Interviewer: The target is a DUF1353 domain-containing protein from Verrucomicrobiae.

Target sequence: MEQPDIRPVLTRGGWSYRLNSPYFYEWEKHGVRRRLRIAAGFEYDGASAPRLLWTLTGIERDGLQRAGALVHDVMYRHEGRLPAGMQEVWSEGHQEWEPMPEVLWTRAEADALFCRMLREAGVSMLKRRMMYRGVRMFGWRFWKGEGTVTRS

Starting minibinder: MKLSPRARRAIRRIHRFFFPDDADNPEAEEIFGRHLVRILIKQGKARTPSEAMEFAFRFWRRFRRLAAR

This is the structural model for those sequences.
């Protein structure tokens, strides 16, 4: 797994990060390759997880969490409702990535993906399980405002 | 690592919160406690293991109150 190409940006709320080039996260489901495409210029600050969790886990600015934090923040900001084209599927026939229509992710699925991405990045089991537990217990506060359960 | 009885109780409570499926595992509890102490001392939040665990316990209690809303 690759980490995103990001730069720090100072905002009124503190430091955020801005994506310099598109970020792609790929996985496979039942033999079908899929990926997320996150456009350059996206800004995120990891607000989808409480600051206390970053302190207690020691993950803060060590860099391993960057991809997971980016994708998790995207999921939370969209309330799991990913716009058409943000998720893509590989066409074996055309040998290219093809855009999918709108895809719905639940908060539980987004949190599970976060934990999986932390594992793939080499975050220790201790740290990623603490972070996962924390977002499961607290994430509803940051799931684009309302805490509404959305199905994927 | 030398911890006061209060600090050991704090470790157990925080560990049980984050790892409920592993709550009765003293080895896991010890590893978790070492992690928290190490991180908090490195961050300058505490000078001793007992101070580190008291700091973590205060933050964990605040965290739990927010979760109970």
């Amino acid at each position: 797994m690759e980490q995103p190409d990001i730069r720090p940006v100072l905002t009124r709320g503190g430091w955020s990060y801005r994506l310099n080039s598109p970020y792609f996260y790929e996985w496979e489901k039942h033999g079908v390759r899929r990926r997320l495409r996150i456009a350059a210029g996206f800004e995120y600050d990891g607000a989808s997880a409480p600051r206390l969790l970053w302190t207690l886990t020691g993950i803060e600015r060590d860099g391993l969490q960057r991809a997971g934090a980016l994708v998790h923040d995207v999921m939370y900001r969209h309330e799991g409702r990913l716009p058409a084209g943000m998720q893509e599927v590989w066409s074996e026939g055309h040998q290219e990535w093809e855009p999918m229509p709108e895809v719905l992710w639940t908060r539980a699925e987004a949190d599970a993906l976060f934990c999986r991405m932390l594992r793939e990045a080499g975050v220790s089991m201790l740290k990623r399980r603490m972070m996962y537990r924390g977002v499961r217990m607290f994430g509803w506060r940051f799931w684009k405002g309302e805490g509404t359960v959305t199905r994927s | 690592m030398k911890l006061s009885p209060r600090a050991r109780r704090a470790i157990r409570r925080i560990h049980r919160f984050f790892f409920p499926d592993d709550a009765d595992n003293p080895e896991a509890e010890e590893i978790f406690g070492r992690h928290l102490v190490r991180i908090l001392i490195k961050q300058g939040k505490a000078r001793t293991p007992s101070e580190a665990m008291e700091f973590a316990f205060r933050f964990w209690r605040r965290f739990r109150r927010l979760a109970a809303r």

Designer: All the structures and effects here are computed predictions, untested by experiment.

Interviewer: Binder F18, in helix 1, rests against target L53, L56, M130 and R133. Tell me what F18->Y does to predicted affinity.

Designer: Lowers it. The variant has no reliable bound arrangement. The added hydroxyl probably fits poorly in this largely nonpolar site, and the starting design remains the current lead.

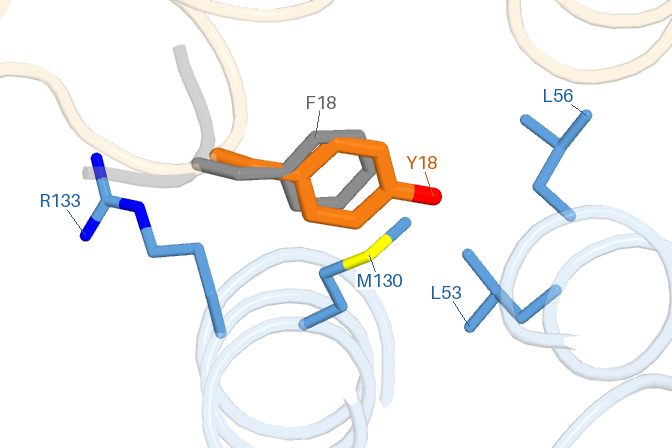
F18->Y, with the old side chain in gray, the new one in orange, and target L53, L56, M130 and R133 in blue. Dashes in these pictures mark polar contacts in a single prediction; the description keeps to bonds found in a majority of the models.

Interviewer: R69, at the binder's tail, only grazes target W140 and R141. Verdict on R69->Q?

Designer: Beneficial, as modelled, so this becomes the current lead. Q69 makes a backbone hydrogen bond to target R141. Removing a positive charge may ease the approach to that arginine.

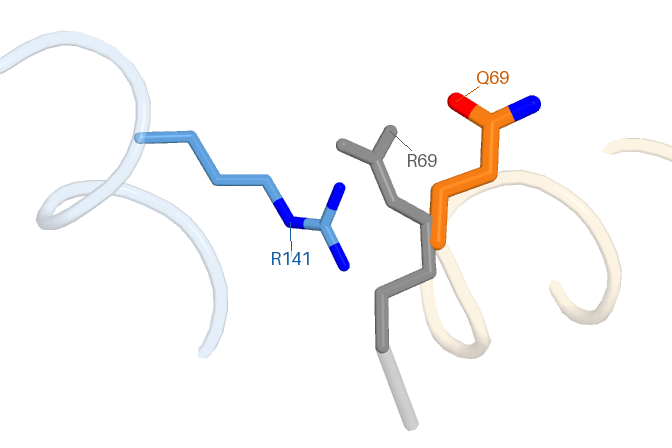
R69->Q beside target R141.

Interviewer: Binder loop residue F19 lies against target L126, R129 and M130. Does F19->K undermine what the current lead does well?

Designer: Yes, it severely undermines predicted binding, and no dependable placement emerges. Lysine likely gives up nonpolar packing while bringing a positive charge near target R129. F19 stays.

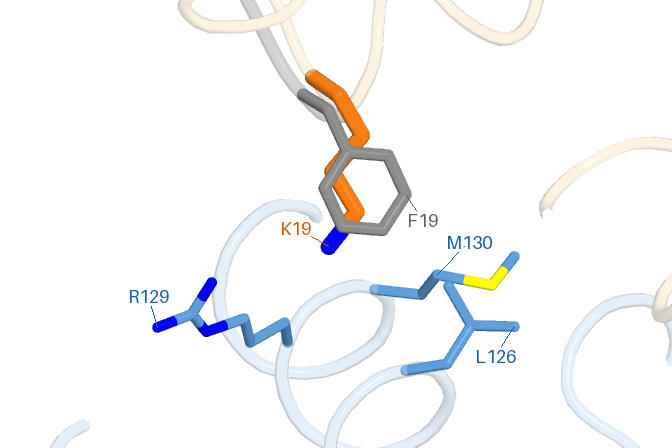
F19->K laid onto the earlier design's pose, with target L126, R129 and M130.

Interviewer: Binder F17, in helix 1, touches target M137 and F138 and makes a backbone hydrogen bond to R133. Binder K42, in helix 2, makes one to target R61. What do F17->E and K42->R together do to predicted affinity?

Designer: They lower it, so neither is kept. E17 just brushes target M137 and R42 has no stable contact, though binder F18 gains a backbone hydrogen bond to target R133. Lost aromatic packing is a plausible cause, but either substitution could be responsible.

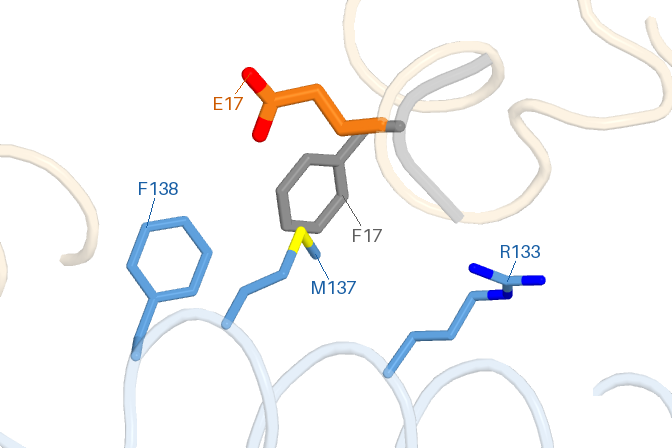
F17->E with target R133, M137 and F138.

Interviewer: Binder R64, in helix 3, has no lasting contact with the target. Verdict on R64->M?

Designer: Predicted to be beneficial, and it joins the current lead. Methionine makes no lasting contact in this variant either, so the contacts don't explain the gain.

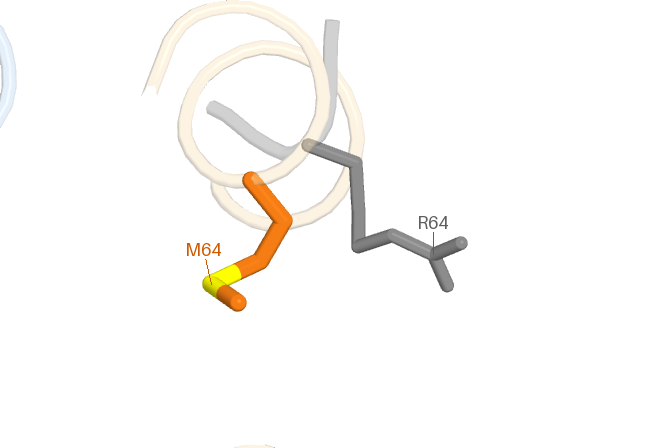
R64->M, with no target residue close enough to draw.

Interviewer: Next door, binder F63 sits against target P50, L52, L53 and F138. Does F63->E undermine the current lead's strengths?

Designer: No, it builds on them in the prediction and is carried forward. E63 keeps only target L52, while binder Q43 gains contact with target R61. Despite the reduced packing, a negative charge may suit this arginine-rich target surface.

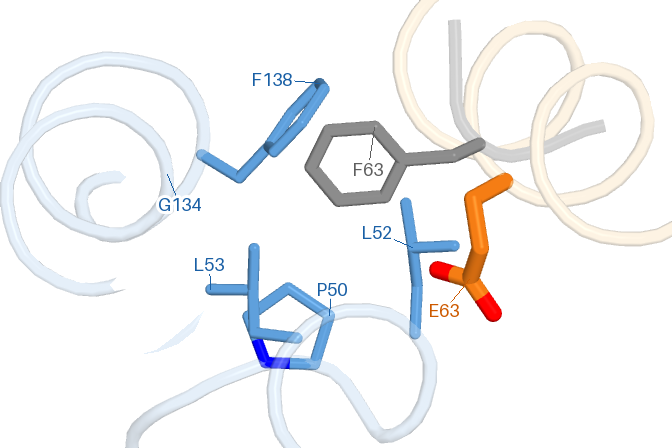
F63->E with target P50, L52, L53, G134 and F138.

Interviewer: Binder E63 now touches target L52. Tell me what E63->K does to expected affinity.

Designer: Lowers it sharply, so E63 stays. Lysine still reaches target L52, but binder Q43 loses target R61. The reversed charge is the likely problem, since the local contact survives.

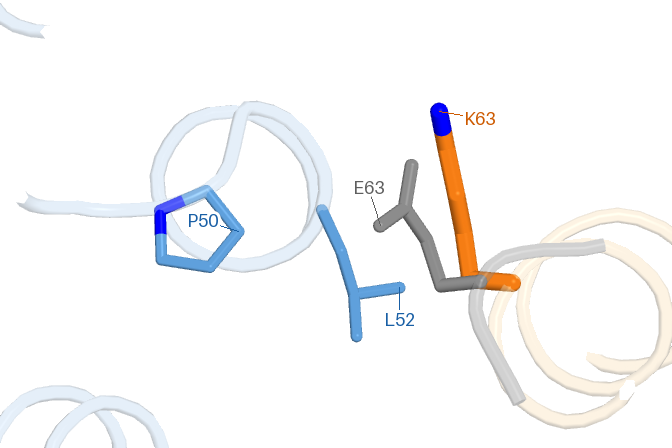
E63->K with target P50 and L52.

Interviewer: Binder F18 contacts target L53, L56, M130 and R133, while binder L40, in helix 2, skims target T55 and L56. Verdict on F18->W with L40->Y?

Designer: Strongly detrimental in the prediction, and both are dropped. The binder cannot be placed with confidence. The larger side chains may crowd the interface near target L56, though their effects can't be separated.

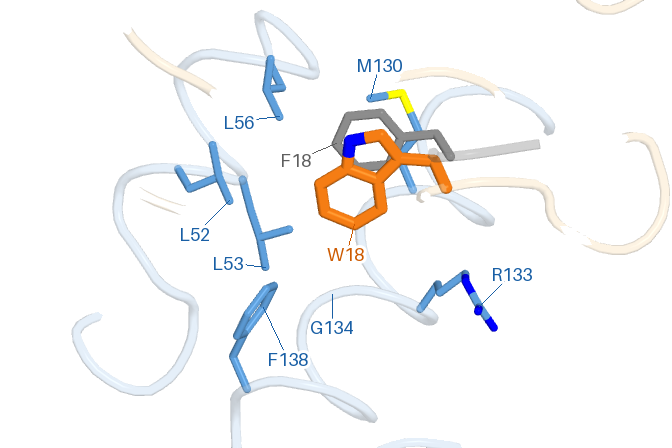
F18->W with target L52, L53, L56, M130, R133, G134 and F138.

Interviewer: Binder F17 meets target R133, M137 and F138, and binder L36, in helix 2, leans on target L56. Do F17->L and L36->M undermine the current lead?

Designer: Yes, predicted binding suffers greatly, and neither is kept. There is no trustworthy bound structure. Both positions remain hydrophobic, which suggests that shape matters at one or both.

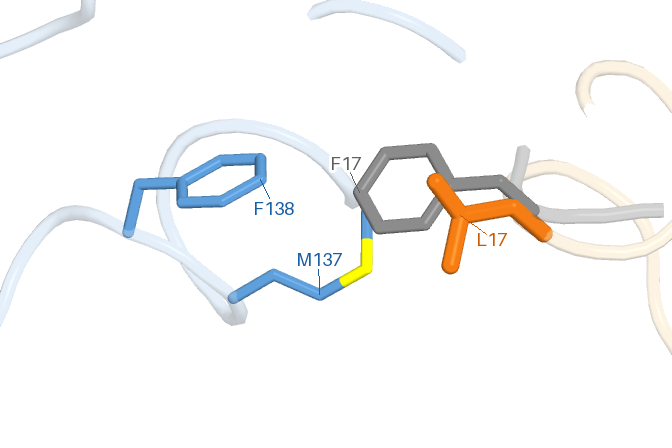
F17->L with target M137 and F138.

Interviewer: Binder F18 nestles among target L53, L56, M130 and R133, and binder A67, in helix 3, touches target F138. What do F18->E and A67->F do to modelled affinity?

Designer: They lower it greatly, and the current lead stands. No convincing placement results. Burying a charge at 18 could be costly, as could fitting a ring where a methyl group sat at 67.

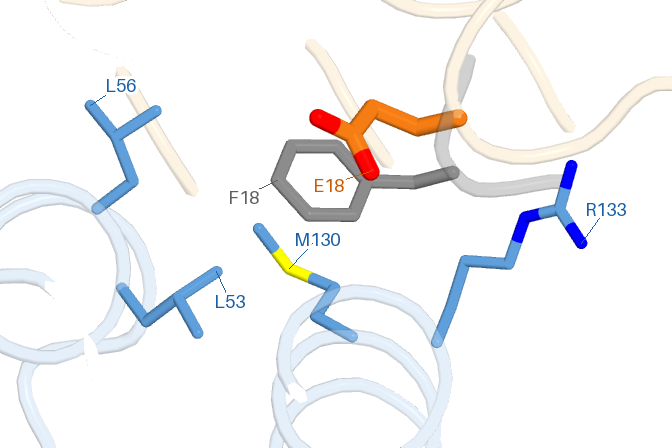
F18->E laid onto the earlier design's pose, with target L53, L56, M130 and R133.

Interviewer: Back to binder E63, against target L52. Verdict on E63->I?

Designer: Highly detrimental, as computed, so glutamate stays. I63 touches target L52, L53 and F138, and binder F59 gains target L56. However, binder H35 loses target T57, and binder Q43 loses target R61. With phenylalanine, lysine and isoleucine all behind glutamate, negative charge seems to matter more here than added nonpolar contact.

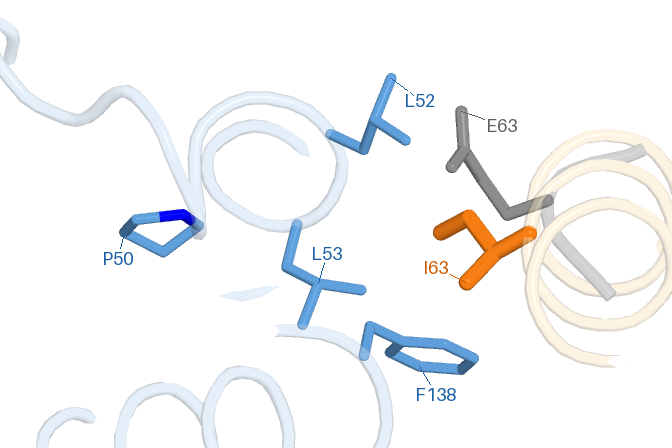
E63->I with target P50, L52, L53 and F138.

Interviewer: Binder I39, in helix 2, rests on target G58, and binder F59, in helix 3, on target R51, L52 and T55. Do I39->T and F59->L undermine what already works?

Designer: No, they build on it, with a large predicted gain, and both enter the current lead. T39 lightly brushes target T55 through G58, and L59 keeps target L52 and T55. Binder E63 adds target P50 and F138, plus a salt bridge to R141. Meanwhile, binder F18 loses target L56, and binder Q43 loses target R61. Smaller side chains may let helix 3 settle more favorably, but the credit belongs to the pair.

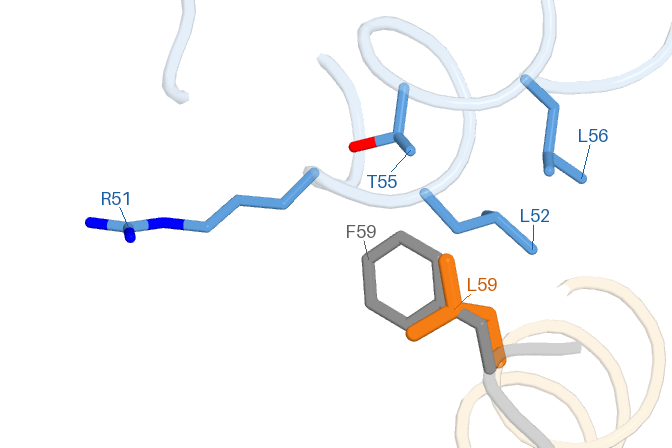
F59->L with target R51, L52, T55 and L56.

Interviewer: Binder F19 still covers target L126, R129 and M130. Tell me what F19->L does to predicted affinity.

Designer: Leaves it about unchanged, so the current lead keeps F19. Leucine retains only target R129, with which binder D22 now forms a salt bridge. Binder F18 regains target L56, and binder H35 reaches target M130. These additions may offset the missing ring.

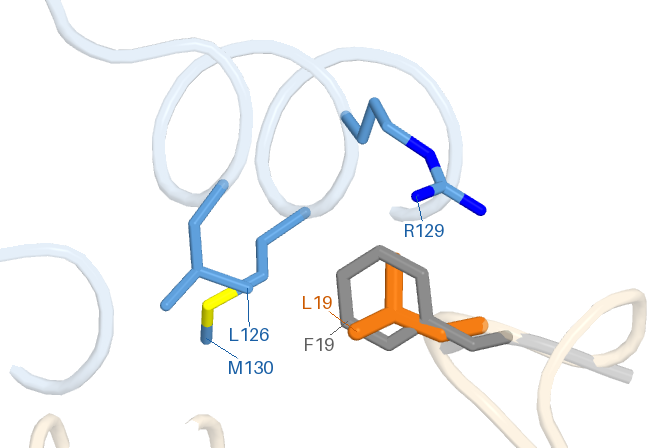
F19->L with target L126, R129 and M130.

Interviewer: And the verdict on F19->K in this newer background, starting from those same contacts?

Designer: Very detrimental to predicted binding again, and it is discarded. No reliable bound arrangement appears. Since leucine is tolerated, the position seems to need a nonpolar side chain, though not necessarily an aromatic one.

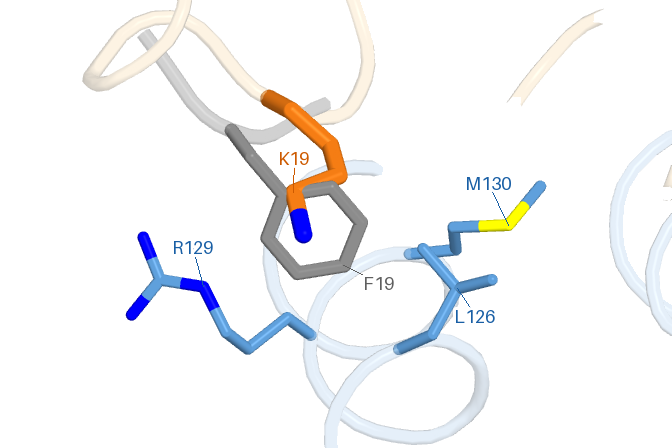
F19->K with target L126, R129 and M130.

Interviewer: Binder L59 touches target L52 and T55. Binder E63 touches target P50, L52 and F138 and pairs with R141. Do L59->D and E63->V undermine the current lead?

Designer: Yes, heavily, according to the prediction, and neither is retained. D59 meets target T55 and L56, while V63 keeps target L52 and F138 without the salt bridge. Binder F55 gains target T55, but binder H35, L40 and M64 lose target T57, L56 and F138, respectively. Removing the charge pair and putting an acid beside nonpolar residues could both contribute.

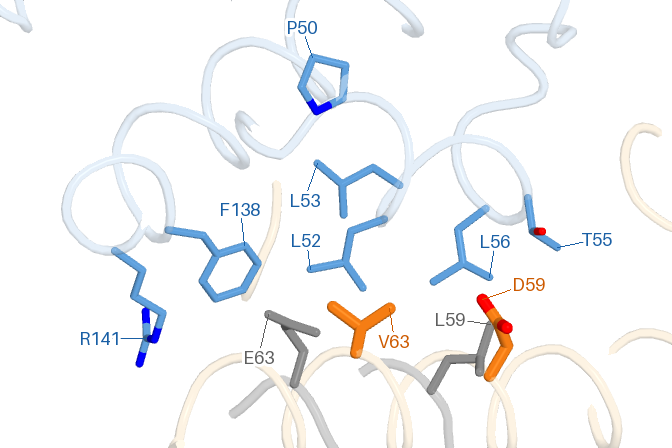
E63->V and L59->D with target P50, L52, L53, T55, L56, F138 and R141.

Interviewer: Binder F17 lies against target M137 and F138, with its backbone hydrogen bond to R133. What does F17->Y do to expected affinity?

Designer: Lowers it, so F17 stays. Tyrosine keeps all those contacts, so they don't explain the drop. Its hydroxyl might be costly to strip of water there.

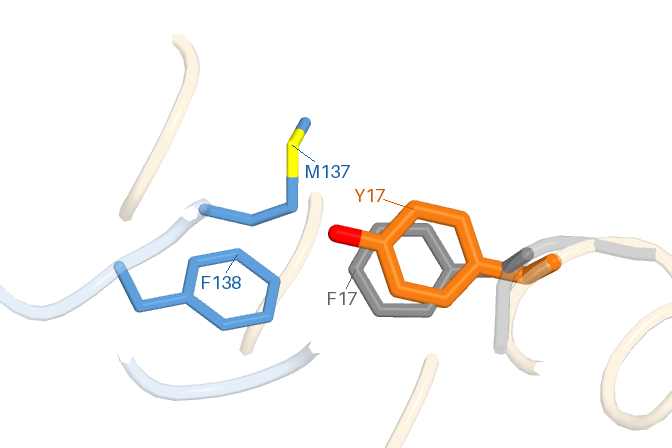
F17->Y with target M137 and F138.

Interviewer: Which design comes out best overall?

Designer: The one carrying I39->T, F59->L, F63->E, R64->M and R69->Q. It is predicted to bind far better than the start, with a confidently modelled interface.

Its sequence: MKLSPRARRAIRRIHRFFFPDDADNPEAEEIFGRHLVRTLIKQGKARTPSEAMEFAFRLWRREMRLAAQ

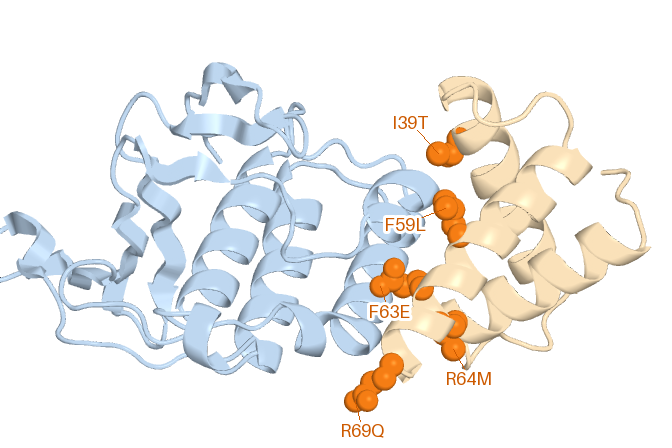
The whole final complex, with the target in pale blue, the binder in pale orange, and side chains that differ from the start as orange spheres.

Interviewer: What does this target want from a binder?

Designer: The predictions favor nonpolar side chains fitted closely to its helices. Binder F17 covers target M137 and F138, binder F18 meets target L53, M130 and R133, and binder F19 covers target L126, R129 and M130. Phenylalanine is preferred to tyrosine at 17 and 18, while leucine also serves at 19.

In binder helix 2, F32, L36 and L40 add packing, and H35 and Q43 hydrogen-bond to the target backbone at L56 and T55, though none is varied alone. The smaller binder residues T39 and L59 are favored as a pair. At binder 63, the preference is glutamate, within reach of target R141. Binder M64 and A67 rest on target F138, and the uncharged M64 and Q69 both fare better than arginine.

The predictions argue against added hydroxyls at binder 17 or 18, lysine at 19, and lysine or isoleucine at 63. Acids at 17, 18 or 59, extra bulk at 18, 40 or 67, and L17 with M36 also look unfavorable, though that evidence comes only from paired substitutions.